# Substitutions in a nanobody against an XRE family regulator

The target was an XRE family transcriptional regulator from the Bacillus cereus group.

Target sequence: MPENKIGNRIKEVRVDILDLRQEDFAKLINIAKSMISLYENGRRKPSRETVENISTISGVSADYIMGISDNKYQNEHNMPQSEKELLNTFNKVKLLPLEQQDKIREVIENILILIDLEKKS

Starting nanobody: QVQLQESGGGLVQAGGSLKLSCTASGLTFIVSIMGWFRQIARKKREFVASIIAAIGKTNYLDSVKGRFIISRDDAKNTLYLQMNSLKPEDTAVYYCAAGLNIMNRKDSSYYNYWGQGTQVTVSS

Co-folded model of the target and the binder:
């Protein structure tokens, strides 16, 4: 299926960063709840003004939301401390030989599988 | 130049109540969120409660849920924290904070403006 990058990023901002229901999110940016649903499922593209409003209330880069950049935050100051620490750890891993990087990736993947199983039990 | 001023702290016996107030002045821009944090000694400021200005959505630290009520008077630009059923572990300096965006609203480093704090002491 075609990738819905903008809609997925809007949903990421709403759910993962802001922890808001669609109704509350729509109120914050002054649009109808149905428009949030259309943006998130990819049936409608948001205007530049809408993306800029989301960016302002969330601290997430408008370019990230539009799919133009992979840099999520307007600056590193807006990055959560836990994400800063993970980024620092990731950068240390990148300095290792590739074989060691692969072993670390496998361990992380196994931990993520275990976490998902705990959510379902 | 934004100034936040807390009031209403003091000494109270366990099981008692206090109501904290925070009056904002000098606001020349829109704040998106206001909240209360508390701090014990050299520990980092602990999130207590927040309210998103435009929609009135509240969040609470789990240990205060049901006992503390955050509210806001839009006309007076004043934030409140009603603290009921107080416990000795609630003893701390309480800070009022305001943020320009609602990113990471439980993390004190994401709030832009801070009051000087008011001491709350709960005796057993």
């Amino acid at each position: 299926m075609p990738e819905n990058k903008i809609g997925n990023r809007i949903k990421e901002v709403r759910v993962d960063i802001l922890d808001l229901r669609q109704e509350d999110f729509a109120k914050l940016i002054n649009i109808a709840k149905s428009m949030i649903s259309l943006y998130e499922n990819g049936r409608r593209k948001p205007s530049r003004e809408t993306v800029e409003n989301i960016s302002t209330i969330s601290g997430v880069s408008a370019d990230y939301i539009m799919g133009i950049s992979d840099n999520k935050y307007q600056n590193e100051h807006n990055m959560p401390q836990s994400e800063k620490e993970l980024l620092n750890t990731f950068n240390k891993v990148k300095l290792l030989p590739l074989e060691q990087q692969d072993k670390i990736r496998e361990v992380i993947e196994n931990i993520l599988i275990l976490i998902d199983l705990e959510k379902k039990s | 130049q934004v100034q936040l001023q807390e009031s209403g702290g003091g000494l109270v016996q366990a099981g008692g109540s206090l109501k904290l107030s925070c009056t904002a002045s000098g606001l020349t821009f829109i704040v998106s969120i206001m909240g209360w944090f508390r701090q014990i000694a050299r520990k980092k400021r602990e999130f207590v409660a927040s309210i998103i200005a435009a929609i009135g959505k509240t969040n609470y630290l789990d240990s205060v849920k049901g006992r503390f009520i955050i509210s806001r008077d839009d006309a007076k630009n004043t934030l409140y924290l009603q603290m009921n059923s107080l416990k000795p572990e609630d003893t701390a300096v309480y800070y009022c904070a305001a943020g320009l965006n609602i990113m990471n609203r439980k993390d004190s480093s994401y709030y832009n403006y801070w009051g000087q704090g008011t001491q709350v002491t709960v005796s057993s």

Every structure and outcome here came from computation, not from an assay.

## CDR3 along the target's backbone

The first candidate was I102Y+N104I (numbered sequentially, not by an antibody scheme). The binder's Ile102 rested on target Leu18 and shared a backbone hydrogen bond with target Ile57, while its Asn104 only grazed target Ile17 and Pro80.

The predicted effect was to reduce binding, and no reliable pose emerged. Tyrosine may have been too bulky at 102, but neither substitution could be blamed separately.

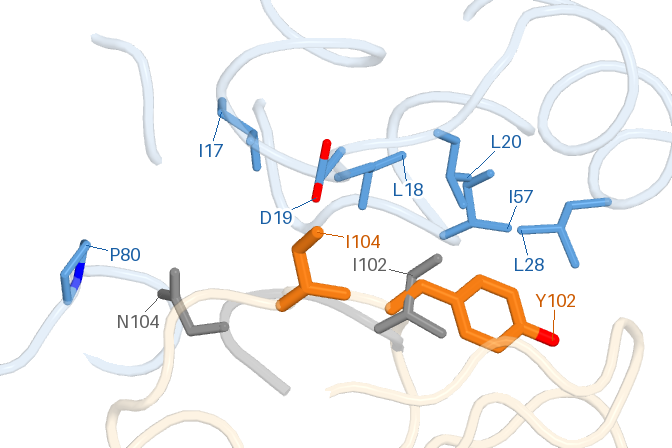
I102Y+N104I near target Ile17, Leu18, Ile57 and Pro80, with old side chains gray, new ones orange and target residues blue. Here and below, any dashes link polar atoms that lie close in one sampled model; the text counts only contacts that most of the models share.

R105F replaced an arginine that hydrogen-bonded to the backbone of target Leu18 and Asp19. With it, predicted binding came out weaker than for the parent, still the starting design. The pose was uncertain, but phenylalanine's side chain cannot donate hydrogen bonds to backbone carbonyls, a likely reason for the loss.

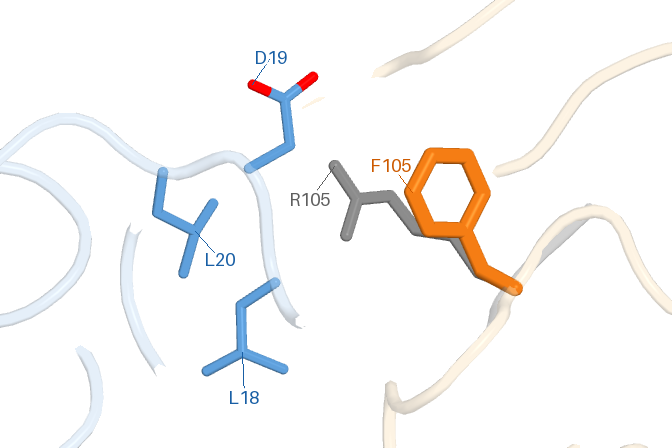
R105F laid onto the parent's pose, beside target Leu18, Asp19 and Leu20.

## The CDR2 patch and the flanks of CDR3

I52Y changed a CDR2 residue that lightly brushed target Leu20 and Leu28. Relative to the parent, it left the modelled association about the same and was not kept.

The tyrosine lay against target Leu18 and Leu20 and hydrogen-bonded to the former's backbone. The pose shifted, giving binder Lys57 a salt bridge to target Asp19 but taking binder Asn101 and Met103 off target Ser58. Gains and losses may have cancelled.

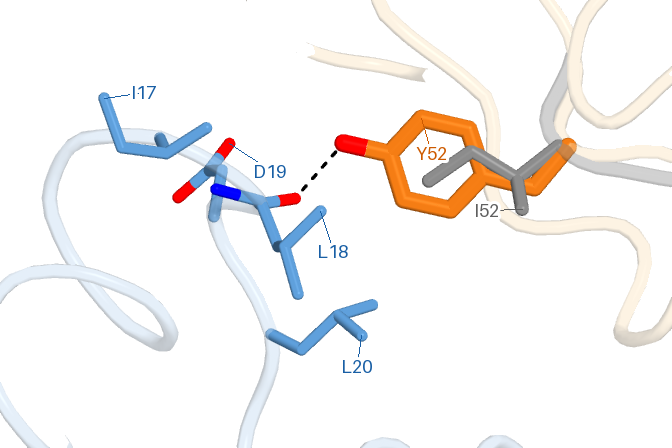
I52Y near target Leu18 and Leu20, with the parent laid onto the new pose.

N101Y+S109P altered CDR3, where Asn101 sat against target Ile57, Ser58 and Gly59, and Ser109 skimmed target His77. The prediction put this binder roughly on par with the parent, which stayed.

In a shifted pose, binder Tyr101 covered target Thr56, Ser58 and Gly59. The proline found no steady partner, and contacts with target Asn78 and Pro80 were lost elsewhere. The ring seemed to be accommodated without net benefit.

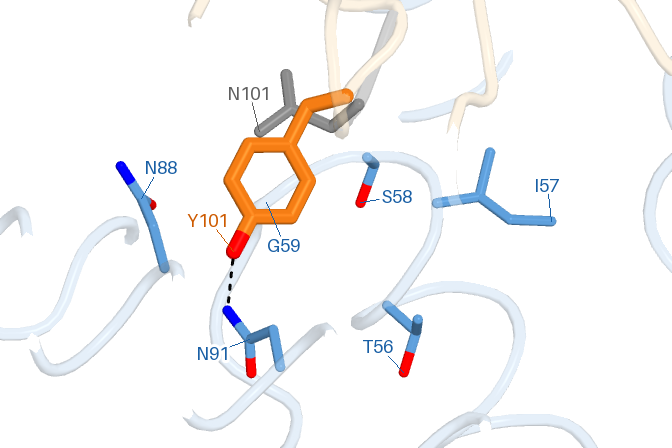
N101Y near target Thr56 through Gly59, with the parent laid onto the new pose.

N104A trimmed the CDR3 asparagine that just reached target Ile17 and Pro80. With alanine in place, the binder was expected to bind worse. No dependable pose resulted, and such faint contacts hardly explained the loss. Perhaps the larger side chain helped shape the loop.

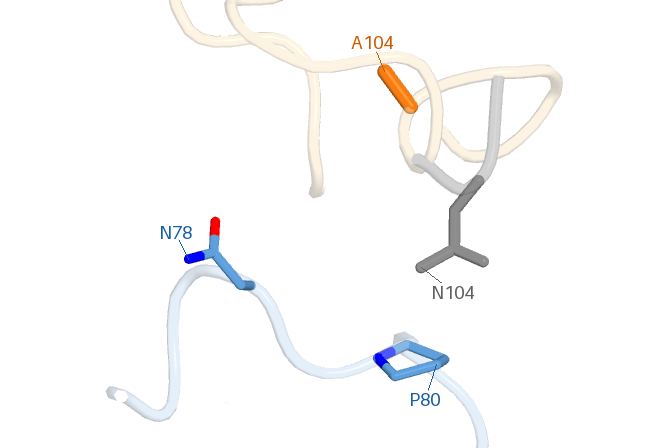
N104A with target Asn78 and Pro80.

I55M replaced a CDR2 isoleucine nestled against Asp24, Lys27 and Leu28 on a target helix. Its computed effect was to reduce binding, so the starting design remained the parent. The candidate could not be placed confidently, but a compact, branched side chain may suit that surface better than flexible methionine.

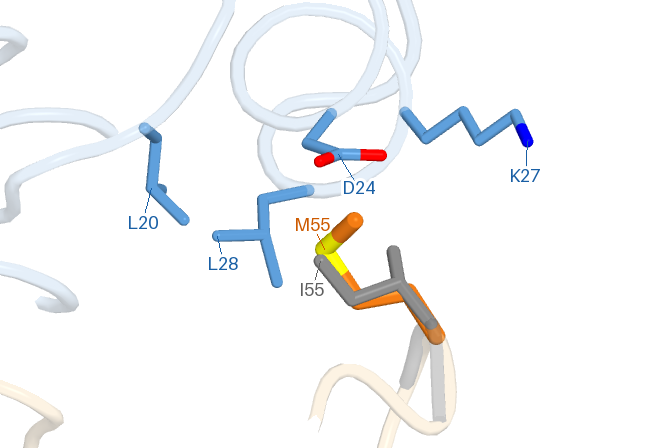
I55M laid onto the parent's pose, beside target Asp24, Lys27 and Leu28.

## Around the target's Ile57 and Leu28

S32R changed a CDR1 serine with no steady target contact. With arginine, predicted binding came out stronger, and this candidate became the parent.

The arginine lay against target Ile57, and binder Ile102 gained packing there too. No salt bridge appeared, so the benefit probably came from the long side chain reaching a hydrophobic residue that serine could not.

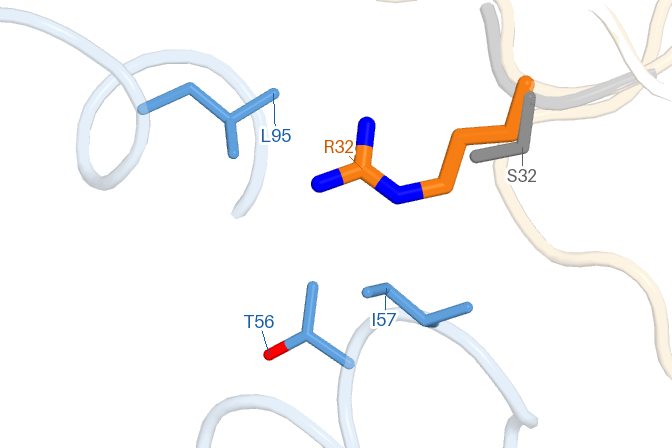
S32R near target Thr56, Ile57 and Leu95, with the parent laid onto the new pose.

I102L changed the CDR3 isoleucine that now touched target Leu18, Leu28 and Ile57. Relative to the parent, it strengthened the modelled association and was carried forward.

Leucine kept the same partners and the backbone bond to target Ile57, while binder Met103 lost its packing on target Ser58. The contacts did not explain the gain, though moving the side chain's branch outward may have improved the fit.

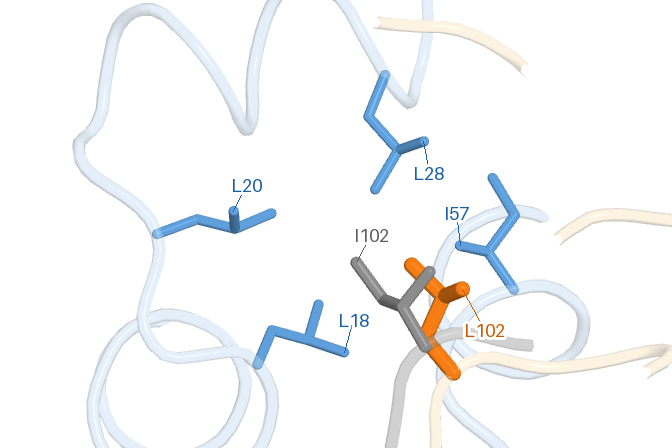
I102L among target Leu18, Leu20, Leu28 and Ile57.

A54P+N101G replaced CDR2's Ala54, which grazed target Leu28, and CDR3's Asn101, then resting on target Ser58 and Gly59. This binder was predicted to be far looser than the parent and had no trustworthy pose. Proline restricts the backbone, whereas glycine frees it and removes a side chain, so either could have disturbed a binding loop.

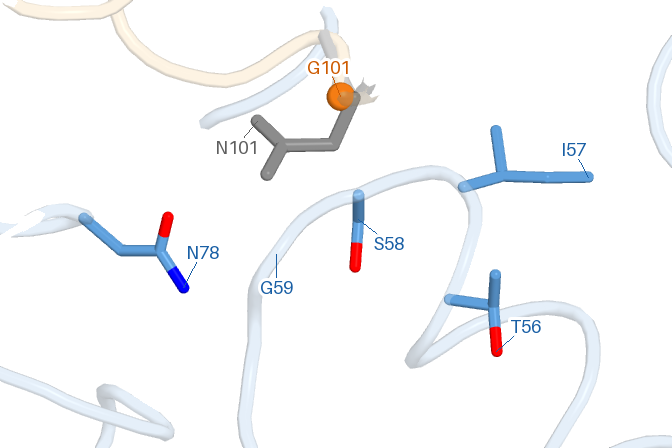
N101G laid onto the parent's pose, beside target Ile57, Ser58 and Gly59.

A54K+Y110F changed the same alanine beside target Leu28, along with CDR3's Tyr110, which had no steady contact in this parent. With both in place, the binder was expected to bind better, and it became the parent.

The new lysine lay along target Leu28 and hydrogen-bonded to the backbone of target Lys27, while the phenylalanine made no lasting contact. Binder Lys57 gained a bond to the backbone of target Asp19, and binder Leu102 left target Leu28. Lysine's nonpolar stem and polar tip plausibly suited this helix, but neither substitution was tested alone.

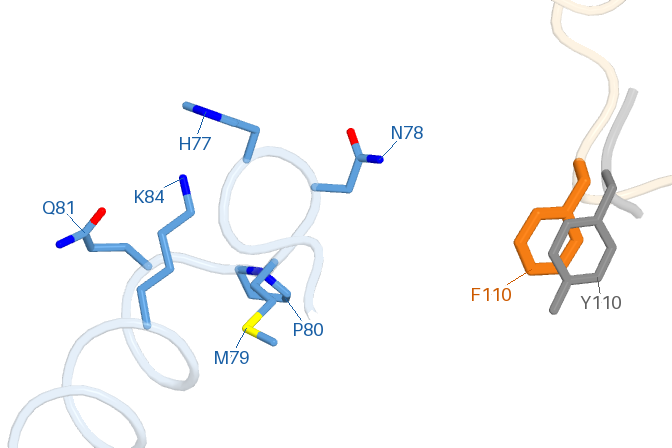
Y110F near target Asn78, Met79 and Pro80.

## Beside the target's Ile17 to Asp24

K57L removed a CDR2 lysine that touched target Leu20 and engaged target Asp19 through both a salt bridge and a hydrogen bond to its backbone. It did essentially nothing to predicted binding and was not kept.

Leucine only brushed target Leu20 and Asp24. Other contacts rearranged, with binder Lys54 and Leu102 gaining interactions at target Leu28, which may have offset the losses.

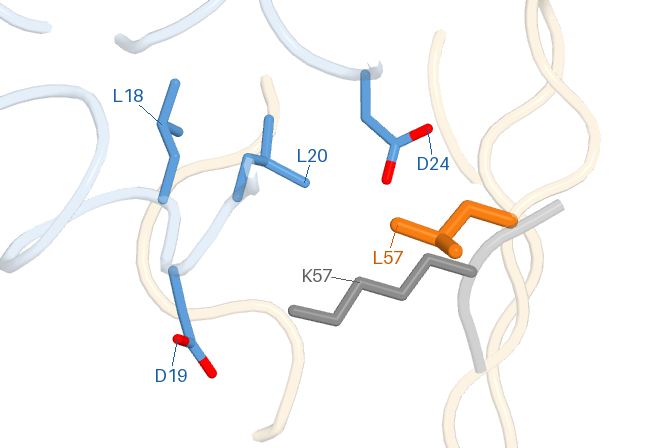
K57L with target Asp19, Leu20 and Asp24.

N104Y replaced the CDR3 asparagine, which by then had no steady target partner. With tyrosine, computed binding came out stronger, making this the new parent.

The tyrosine packed against target Ile17, and their backbones hydrogen-bonded. Among other changes, binder Lys57 gained a salt bridge to target Asp24, and binder Leu102 traded target Leu18 for Leu28. A backbone bond does not require tyrosine, so the ring probably helped by seating the loop, which alanine would have been too small to do.

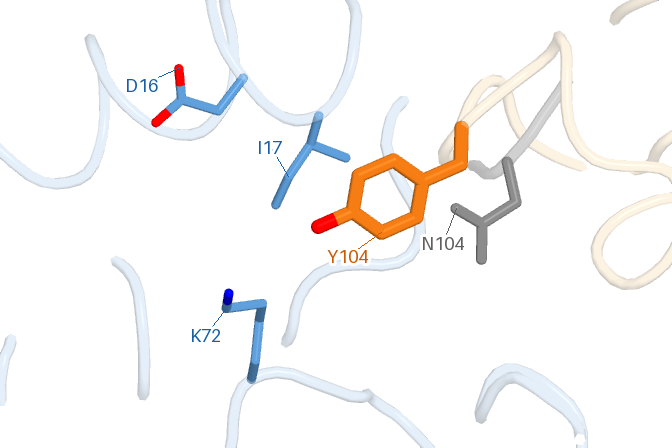
N104Y with target Asp16, Ile17 and Lys72.

## CDR1 and the edges of CDR3

V31I+I33A altered CDR1 residues that had no steady hold on the target. Relative to the parent, the pair weakened the predicted association.

Neither new residue made steady contact, yet binder Lys54, Lys57 and Arg105 lost polar links to target Asn30, Asp24 and Asp19, respectively. That suggested an indirect effect on neighboring loops.

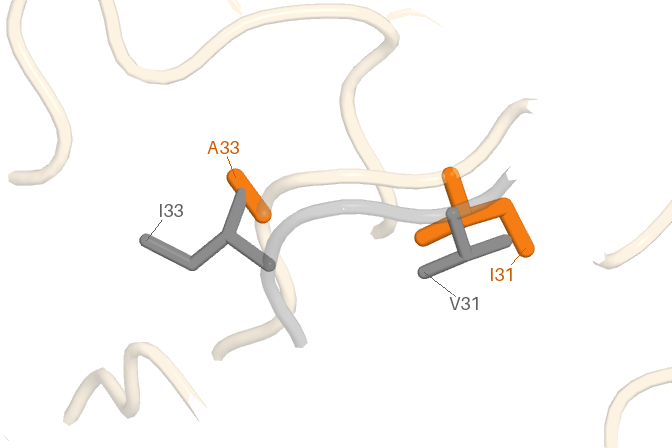
V31I+I33A, with no target residue close enough to draw.

F29S removed a CDR1 ring that likewise lacked a target partner. The prediction placed this binder level with the parent, which was retained. Serine made no steady contact either, so the position seemed to matter little to the interface.

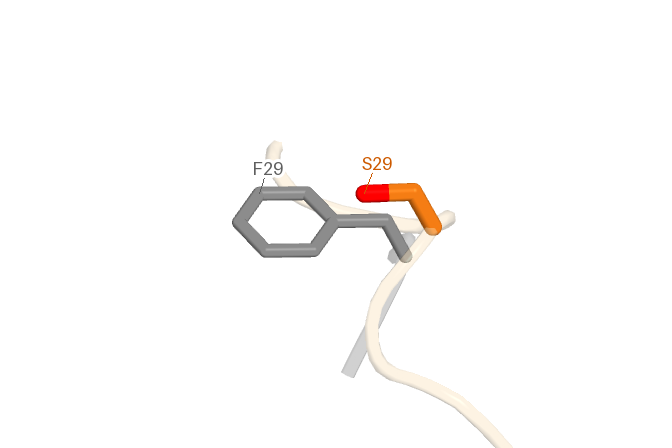
F29S, with no target residue close enough to draw.

G99K+S109E changed CDR3's Gly99, which had no steady contact, and Ser109, which skimmed target Pro80 and Gln81. With these in place, the binder was expected to bind worse.

The glutamate hydrogen-bonded to the backbone of target Gln81, and the new lysine found no partner. Despite some gains elsewhere, binder Lys54 and Leu102 lost interactions with target Leu28, and the salt bridge to target Asp24 disappeared. Either substitution could have repositioned CDR3.

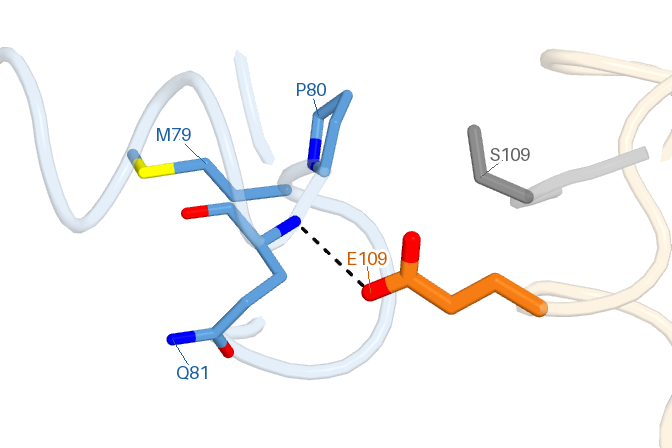
S109E with target Met79, Pro80 and Gln81.

I33A alone shortened the CDR1 isoleucine, which had no steady target contact. Its predicted effect was to reduce binding relative to the parent. Alanine made no contact either, so the isoleucine may have supported the loops from within the binder. This substitution could also account for the earlier loss with V31I+I33A.

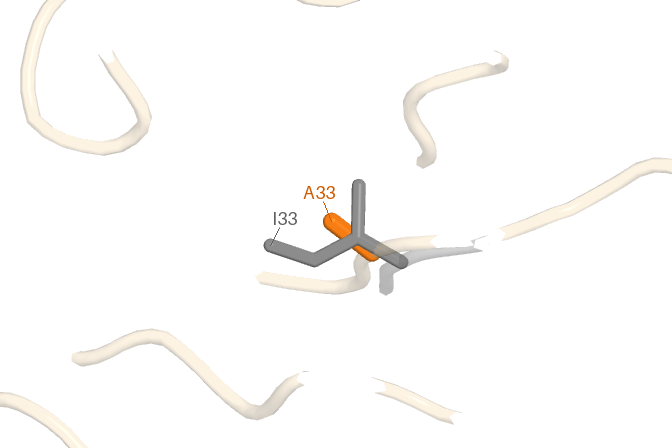
I33A, with no target residue close enough to draw.

## The whole interface

The best design carried S32R+A54K+I102L+N104Y+Y110F. It was predicted to bind far better than the start, with a confidently modelled interface.

Final nanobody: QVQLQESGGGLVQAGGSLKLSCTASGLTFIVRIMGWFRQIARKKREFVASIIAKIGKTNYLDSVKGRFIISRDDAKNTLYLQMNSLKPEDTAVYYCAAGLNLMYRKDSSFYNYWGQGTQVTVSS

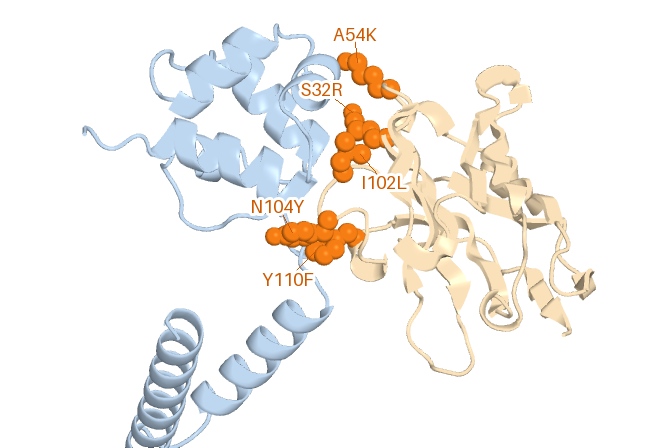
The final complex, with the target pale blue, the binder pale orange and side chains that differ from the start as orange spheres.

In CDR3, the predictions favored hydrophobic packing combined with hydrogen bonds to the target's backbone. That meant leucine at 102 against target Leu28 and Ile57, tyrosine at 104 against target Ile17, and a donor such as arginine at 105 for the backbone of target Leu18 and Asp19. Binder Met103, never varied, spanned target Ile17, Ser58 through Val60, and Tyr73. Binder Asn101 lay on target Ser58 and Gly59, and binder Phe110 ended up against target Asn78 and Pro80.

In the other loops, they favored a long side chain at 32 to reach target Ile57, branched isoleucine at 55 against the target helix, and possibly lysine at 54, which finished hydrogen-bonded to target Leu28 and Asn30. The binder's charge at 57 appeared dispensable.

The predictions argued against alanine at binder positions 33 or 104, methionine at 55 and phenylalanine at 105, and against the pairs I102Y+N104I, G99K+S109E and especially A54P+N101G.